The target was a virion structural protein.

Target sequence: MSTTIISKTTPEGRLYRLIQMRDTLPLRVGIGRYTTWAPDNPLDIDEPPDRPIPQDPAFLSTQVILRPHRVSLAYRVESGGDIIQGDQRWNIIPNGRADLTSLLGLLPQALYVEAIVSGEQVPGAFRSASLLTDVVLQTGANTNADFWLPGEWLDTGPAQMALLFTPVTHATPTDRTRVKFILPI

Starting binder sequence: MEEVKKTAEELEKLGEEIAKKYDNVRFFEVIPYPFTSRDGKSITYVVELELLFKNGDEPEWVYITVEIKD

Modelled complex:
Amino acid sequence: MSTTIISKTTPEGRLYRLIQMRDTLPLRVGIGRYTTWAPDNPLDIDEPPDRPIPQDPAFLSTQVILRPHRVSLAYRVESGGDIIQGDQRWNIIPNGRADLTSLLGLLPQALYVEAIVSGEQVPGAFRSASLLTDVVLQTGANTNADFWLPGEWLDTGPAQMALLFTPVTHATPTDRTRVKFILPI
Amino acid sequence: MEEVKKTAEELEKLGEEIAKKYDNVRFFEVIPYPFTSRDGKSITYVVELELLFKNGDEPEWVYITVEIKD
């Protein structure tokens, strides 16, 4: 004898989970060390490979962990969009600009996460970033810091997402690079 | 920091003025954030006006930043 169980998430349940994640999930951004990768096209060594990210520690080796300065809810749109990733288009909901009723009408389905890395924090090149949720800091590390260096964490935890991009090089301490993630829930 | 608060108020007013002047601003937001030195001994505070303009289907992000040394 078999039993059929149908499980469905309600719009209200999804929204409350997203709000809780926006407000409480300890999101961090890892900046990868500059390493070479095996390019898909050997004539363009800077093009990121379009293949599954390997679990090689050198490929995901984190040189800085950042606190994101913005975490917002996001919803999918069919045209336009504040953020466009591939064939998906997303609008960002500014924090503090929508009440609960308006949020239910929009049905947000993702978190938008943004962090800024400076040339002071990463003085040189990088070509990857990762979205982290399970960072374990070293005893005595400043939990309120805006960034951490190697030796200040015990474990990055697994990456939830990774971005691979054409290498960025910071020439001065005041150079800045924005890293933007859409994390669908 | 009183200077960060004053700067945020000034950038909020600027965002409002830009949003009145241009009909294609979807939203703006003023976000303060720190840049701590690598040795942890000094902090530069940044207050940033982030504006999103819509040019047809294409978003255009504009950032206006003010740095405040401690």

All structures and outcomes described here were computed rather than measured, with each effect based on how a structure prediction model rated the interface.

The first variant combined R26V, R38H and E48Q and was predicted to be strongly harmful. In the starting binder, Arg26 on strand 1 formed a salt bridge with target Asp82, the loop residue Arg38 lay against target Glu120 and Leu149, and Glu48 on strand 2 paired with target Arg178. The variant could not be placed reliably on the target. Lost charge pairing was a plausible cause, although no single edit could be blamed.

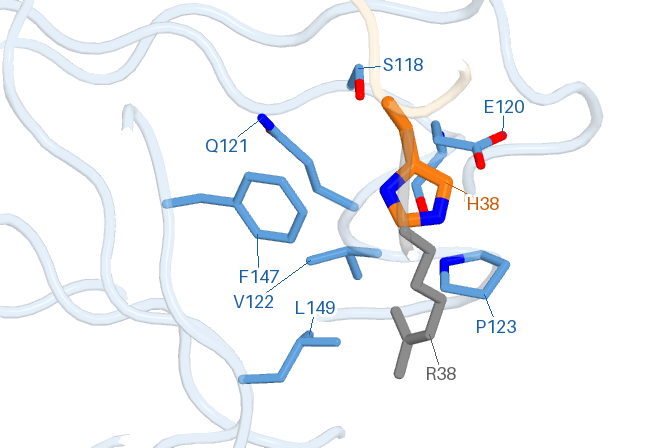
R38H overlaid on the earlier pose near target Glu120, Gln121 and Leu149, with the old side chain gray, the new one orange and target residues blue. Throughout, dashed lines are the polar contacts of just the one model drawn; a bond that most other predictions lack is treated as absent in the text.

D57I, in a binder loop, was predicted to be very harmful, so the starting sequence remained the working design. Asp57 had only rested against target Gly80, yet with isoleucine no dependable binding mode emerged. That modest contact did not explain so large an effect. A branched, hydrophobic side chain may have suited the loop's shape or exposure less well than aspartate.

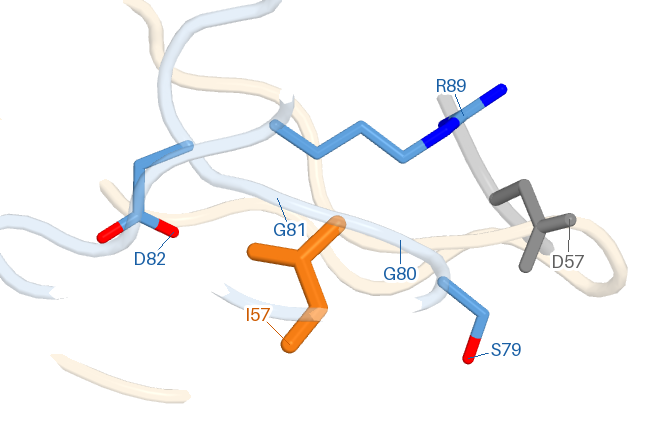
D57I overlaid on the earlier pose, beside target Gly80, Gly81 and Asp82.

On strand 1, F35L was predicted to be helpful and entered the working design. Phe35 had contacted target Ile116, Ser118 and Arg176, whereas the smaller leucine kept only Arg176. Elsewhere, binder Glu29 gained packing against target Pro94, binder Glu48 approached the like-charged target Glu114, and binder Ile31 and Glu50 lost their contacts with target His69. These shifts offered no clear reason for the gain, though leucine may have let the strand settle more comfortably.

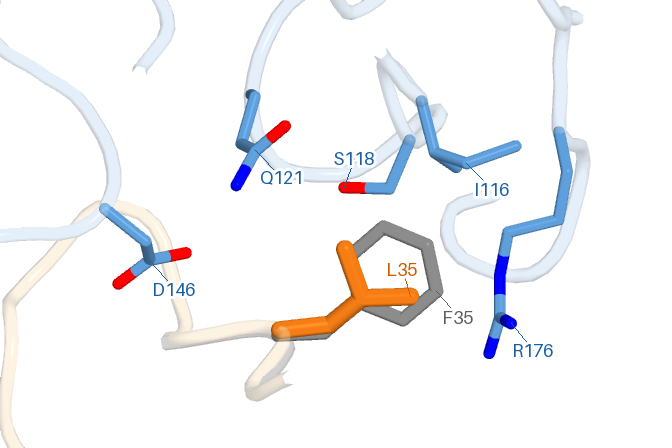
F35L with target Ile116, Ser118 and Arg176.

The prediction for K54H, on strand 2, was harmful, and the variant was dropped. Lys54 had formed a salt bridge with target Asp82 and a hydrogen bond to the backbone of target Gly81. Histidine, shorter and mostly uncharged, instead leaned on Gly81 and hydrogen-bonded to Asp82. Binder Glu50 also lost its salt bridge with target Arg178, and binder Glu29 left target Pro94. Weaker charge pairing probably contributed to the decline.

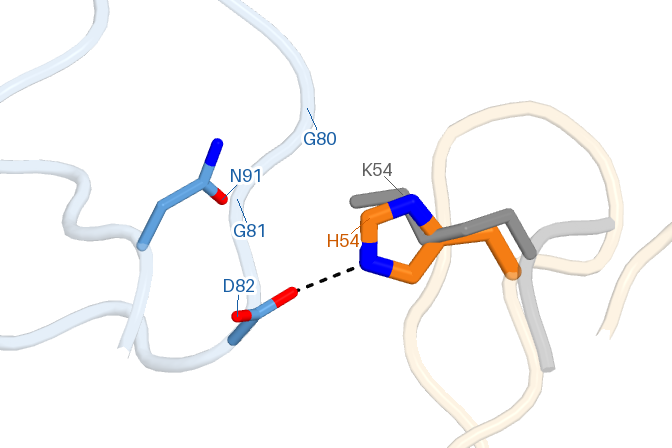
K54H with target Gly81 and Asp82.

Combining K54H with N55K and P59A was predicted to be helpful, and all three edits joined F35L in the working design. His54 now hydrogen-bonded to the backbone of target Gly81 as well as to Asp82. Position 55 on strand 2 made no lasting target contact before or after, and Ala59 on strand 3 sat against target Asp82 as proline had. Binder Asp57 gained a hydrogen bond to the backbone of target Gly80, while binder Arg26 and Trp61 lost packing against target Asp82 and Ile83, respectively. Since K54H alone had been unfavorable, one or both of its companions apparently made the difference, perhaps by repositioning the loop between them.

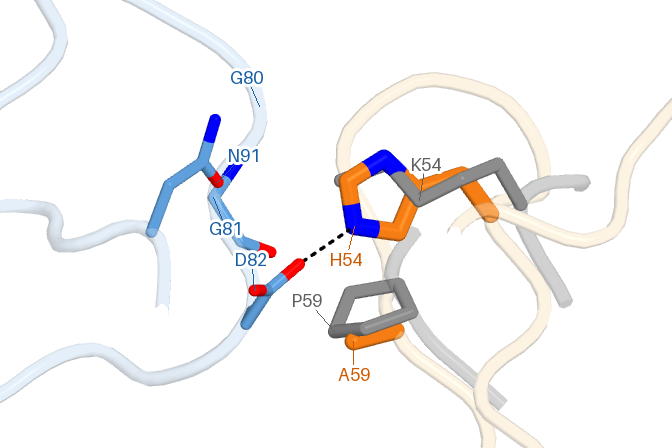
K54H and P59A with target Gly80, Gly81 and Asp82.

A variant carrying R26K, F27E and L35Y, all on strand 1, was predicted to be severely harmful. No credible complex was obtained. The edits shortened the side chain that paired with target Asp82, put a charge where Phe27 had covered the nonpolar target Ile92 and Pro94, and returned an aromatic ring to the position facing target Arg176. Any of these could have disturbed the fit.

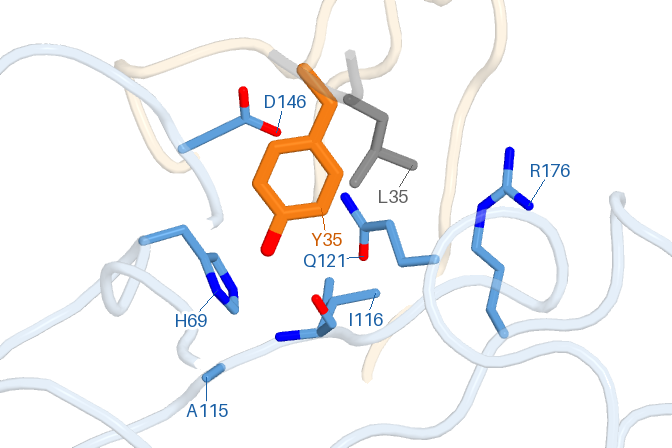
L35Y superimposed on the earlier pose, near target Ile116, Gln121 and Arg176.

F28N, E50D and L52P together were also predicted to be very harmful, leaving the binder's placement uncertain. Phe28 had bonded to target Arg97 through its backbone, which asparagine could in principle also do. On strand 2, Glu50 had paired with target Arg70 and Arg178, and Leu52 had touched target Asp82. Aspartate has less reach than glutamate, and proline lacks the backbone NH used in sheet pairing, so either might have undermined this strand's role.

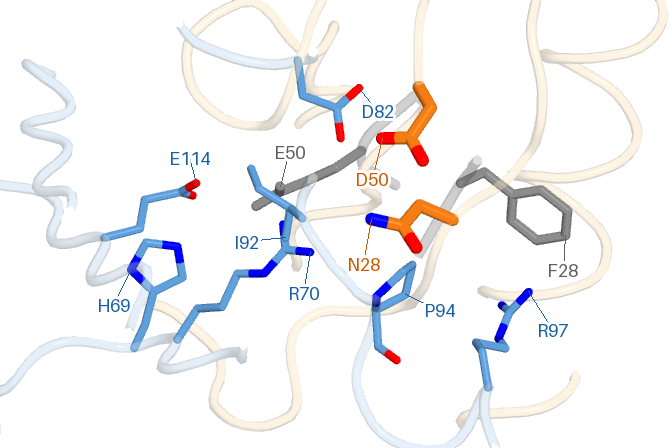
E50D and F28N overlaid on the earlier pose, with target Arg70, Arg97 and Glu114.

For R26F, P34Y and S37K, the predicted effect was strongly harmful, and no reliable pose was found. Phenylalanine could not reproduce the polar bonds of binder Arg26. Pro34 on strand 1 had rested on target Asp146, while the loop residue Ser37 had only grazed target Glu120 and Phe147. Larger residues there might have crowded the interface, but the contributions could not be separated.

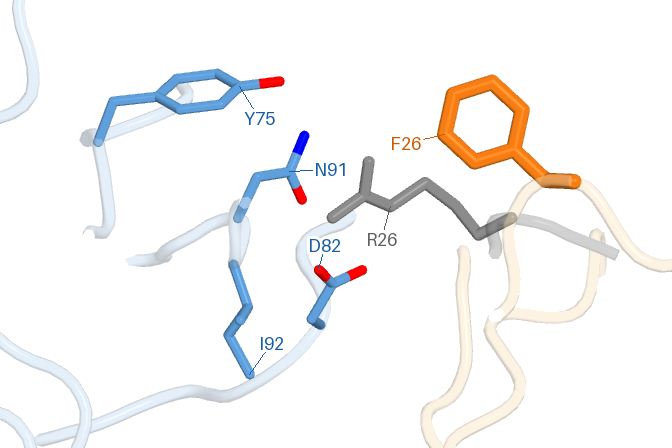
R26F superimposed on the earlier pose, near target Asp82, Asn91 and Ile92.

R26L alone was predicted to be highly harmful. Besides its salt bridge with target Asp82, Arg26 had lain along target Asn91 and hydrogen-bonded to the backbone of target Ile92. Leucine retained only a glancing contact with Asp82. This suggested that the site needed a long, positively charged hydrogen-bond donor, in keeping with the poor results of the earlier combinations that replaced Arg26.

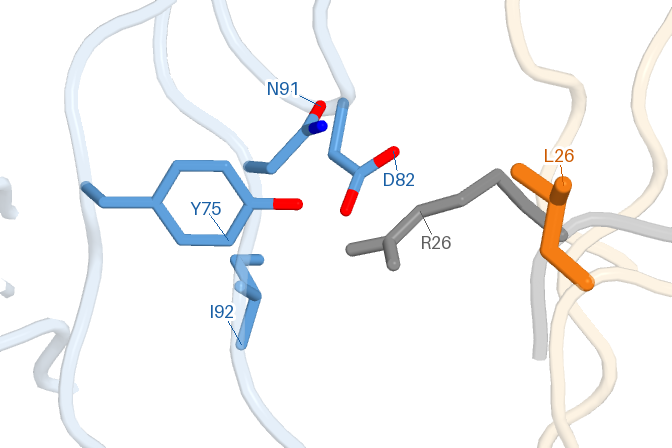
R26L with target Tyr75, Asp82, Asn91 and Ile92.

The combination of E29I, D57F and Y63H was predicted to be very harmful. In the working design, Glu29 on strand 1 paired with target Arg70, Asp57 bonded to the backbone of target Gly80, and Tyr63 on strand 3 lay against target Arg178 while hydrogen-bonding to Lys180. The variant gave no trustworthy pose from which to read new contacts. Its hydrophobic residue at position 57 echoed D57I, although the other edits may also have mattered.

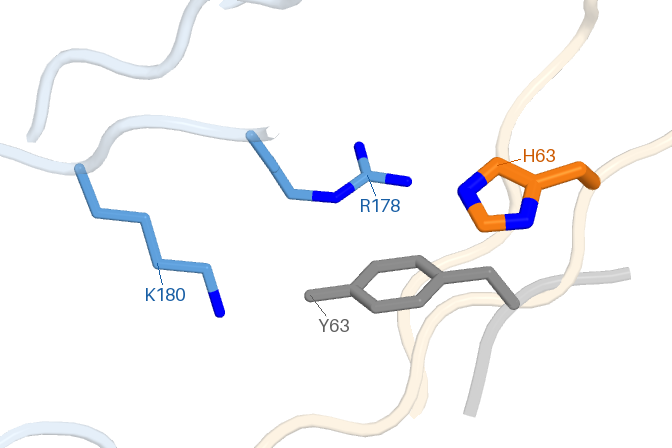
Y63H overlaid on the earlier pose, beside target Arg178 and Lys180.

Y33M, on strand 1, had a strongly harmful predicted effect. Methionine still touched target His69 and Ile116, as tyrosine had, but binder Ile31 lost its packing against target Arg70 and binder Pro34 parted from target Asp146. The flat, rigid ring may therefore have held the surrounding strand in place in a way that a flexible chain could not.

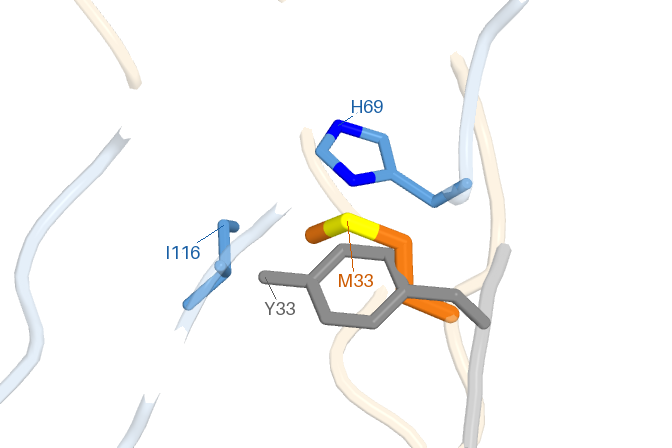
Y33M with target His69 and Ile116.

Introducing F28W, S37N and Y63Q was predicted to be severely harmful, and the binder's position on the target became unclear. Phe28 had engaged target Arg97 only through its backbone, and Ser37 had been marginal to the interface. Glutamine at position 63 could still form hydrogen bonds but lacked the ring that had lain against target Arg178. That loss was one possible cause, as was the added bulk of tryptophan.

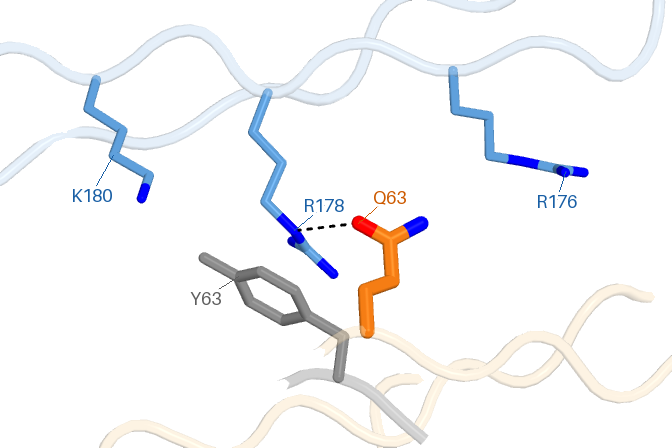
Y63Q with target Arg176, Arg178 and Lys180.

E29T was predicted to be harmless, but it brought no clear gain and was not carried forward. Glu29 had formed a salt bridge with target Arg70, touched Pro94 and bonded to the backbone of Asn95. Threonine instead hydrogen-bonded to and rested against target Arg97, which binder Phe27 now also reached. The new contacts seemingly compensated for the old ones.

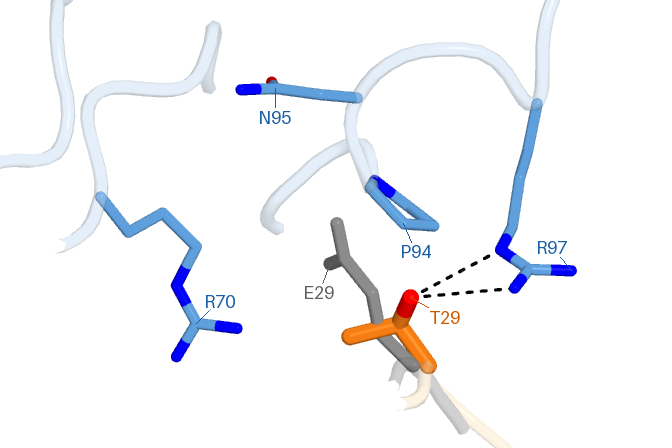
E29T with target Arg70, Pro94, Asn95 and Arg97.

With E48R, D57G and A59V, the prediction was strongly harmful, and no convincing complex formed. Glu48 had been close to the like-charged target Glu114 but also paired with target Arg178, so reversing its charge may have traded one repulsion for another while sacrificing a salt bridge. Glycine could also have loosened the loop near target Gly80, and valine added bulk beside target Asp82. Their separate effects remained unknown.

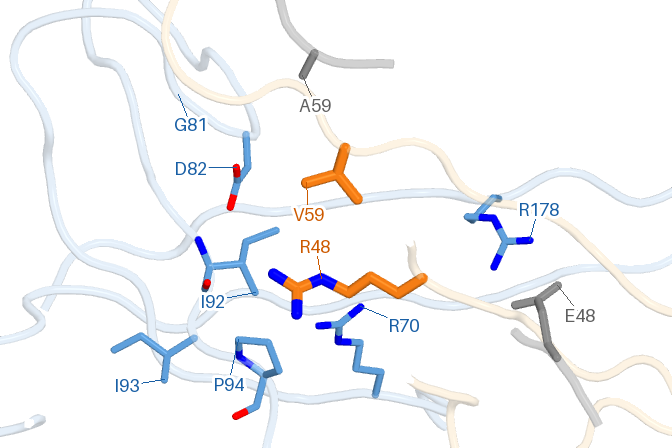
E48R and A59V superimposed on the earlier pose, with target Arg70, Asp82 and Arg178.

R38K, D57L and A59I were jointly predicted to be very harmful, again without a dependable pose. Arg38 had stretched across target Glu120 and Leu149 and bonded to the backbone of Gln121. Lysine kept the charge but not the broad guanidinium group, and isoleucine enlarged the residue facing target Asp82. Given the result for D57I, leucine at position 57 might have been enough to cause the loss.

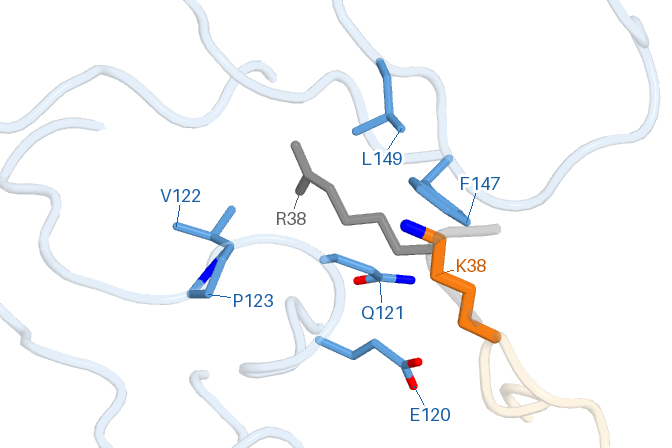
R38K overlaid on the earlier pose, near target Glu120, Gln121 and Leu149.

H54L was predicted to be harmless, performing about as well as the working design, which kept histidine. Leucine gave up the hydrogen bonds to target Gly81 and Asp82 and made no persistent contact in their place. The histidine's contacts thus appeared to add little once Lys55 and Ala59 were present.

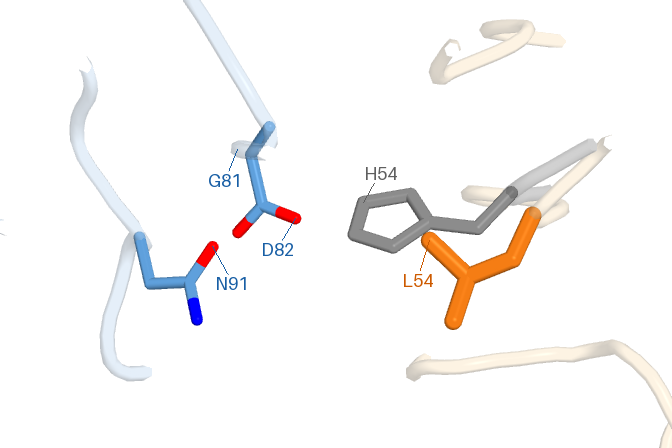
H54L with target Gly81, Asp82 and Asn91.

The best design overall carried F35L, K54H, N55K and P59A. Its interface was modelled with confidence and was predicted to be far better than that of the starting binder.

Final binder sequence: MEEVKKTAEELEKLGEEIAKKYDNVRFFEVIPYPLTSRDGKSITYVVELELLFHKGDEAEWVYITVEIKD

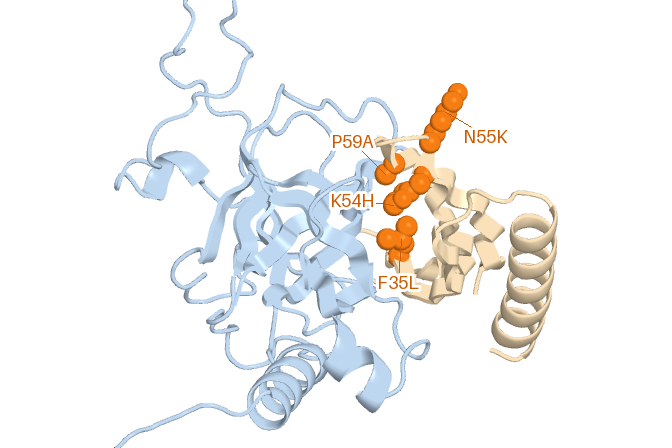
The whole final complex, with the target pale blue, the binder pale orange and side chains that differ from the start as orange spheres.

Taken together, the predictions favored a binder whose strands met the target's charged side chains with complementary charges and its nonpolar patches with aromatic rings. Single edits gave the clearest support to three binder positions: arginine at 26, reaching target Asp82 and the Ile92 backbone; tyrosine at 33, against target His69 and Ile116; and aspartate at 57, in the loop beside target Gly80. Leucine was preferred to phenylalanine at 35, facing target Arg176. His54, Lys55 and Ala59 were favored as a set, within which position 54 also accepted leucine, and position 29 accepted either glutamate or threonine.

Other preferences rested only on modelled contacts and combined edits and were less certain. These were acidic residues at binder positions 48 and 50 facing the basic patch of target Arg70 and Arg178, phenylalanine at 27 over target Ile92 and Pro94, arginine at 38 beside target Glu120, and tyrosine at 63 against target Arg178 and Lys180. The predictions argued most directly against hydrophobic replacements for binder Arg26 or Asp57 and against exchanging the Tyr33 ring for a flexible chain. More tentatively, they disfavored charge reversal at 48, a charge at 27 and proline within strand 2.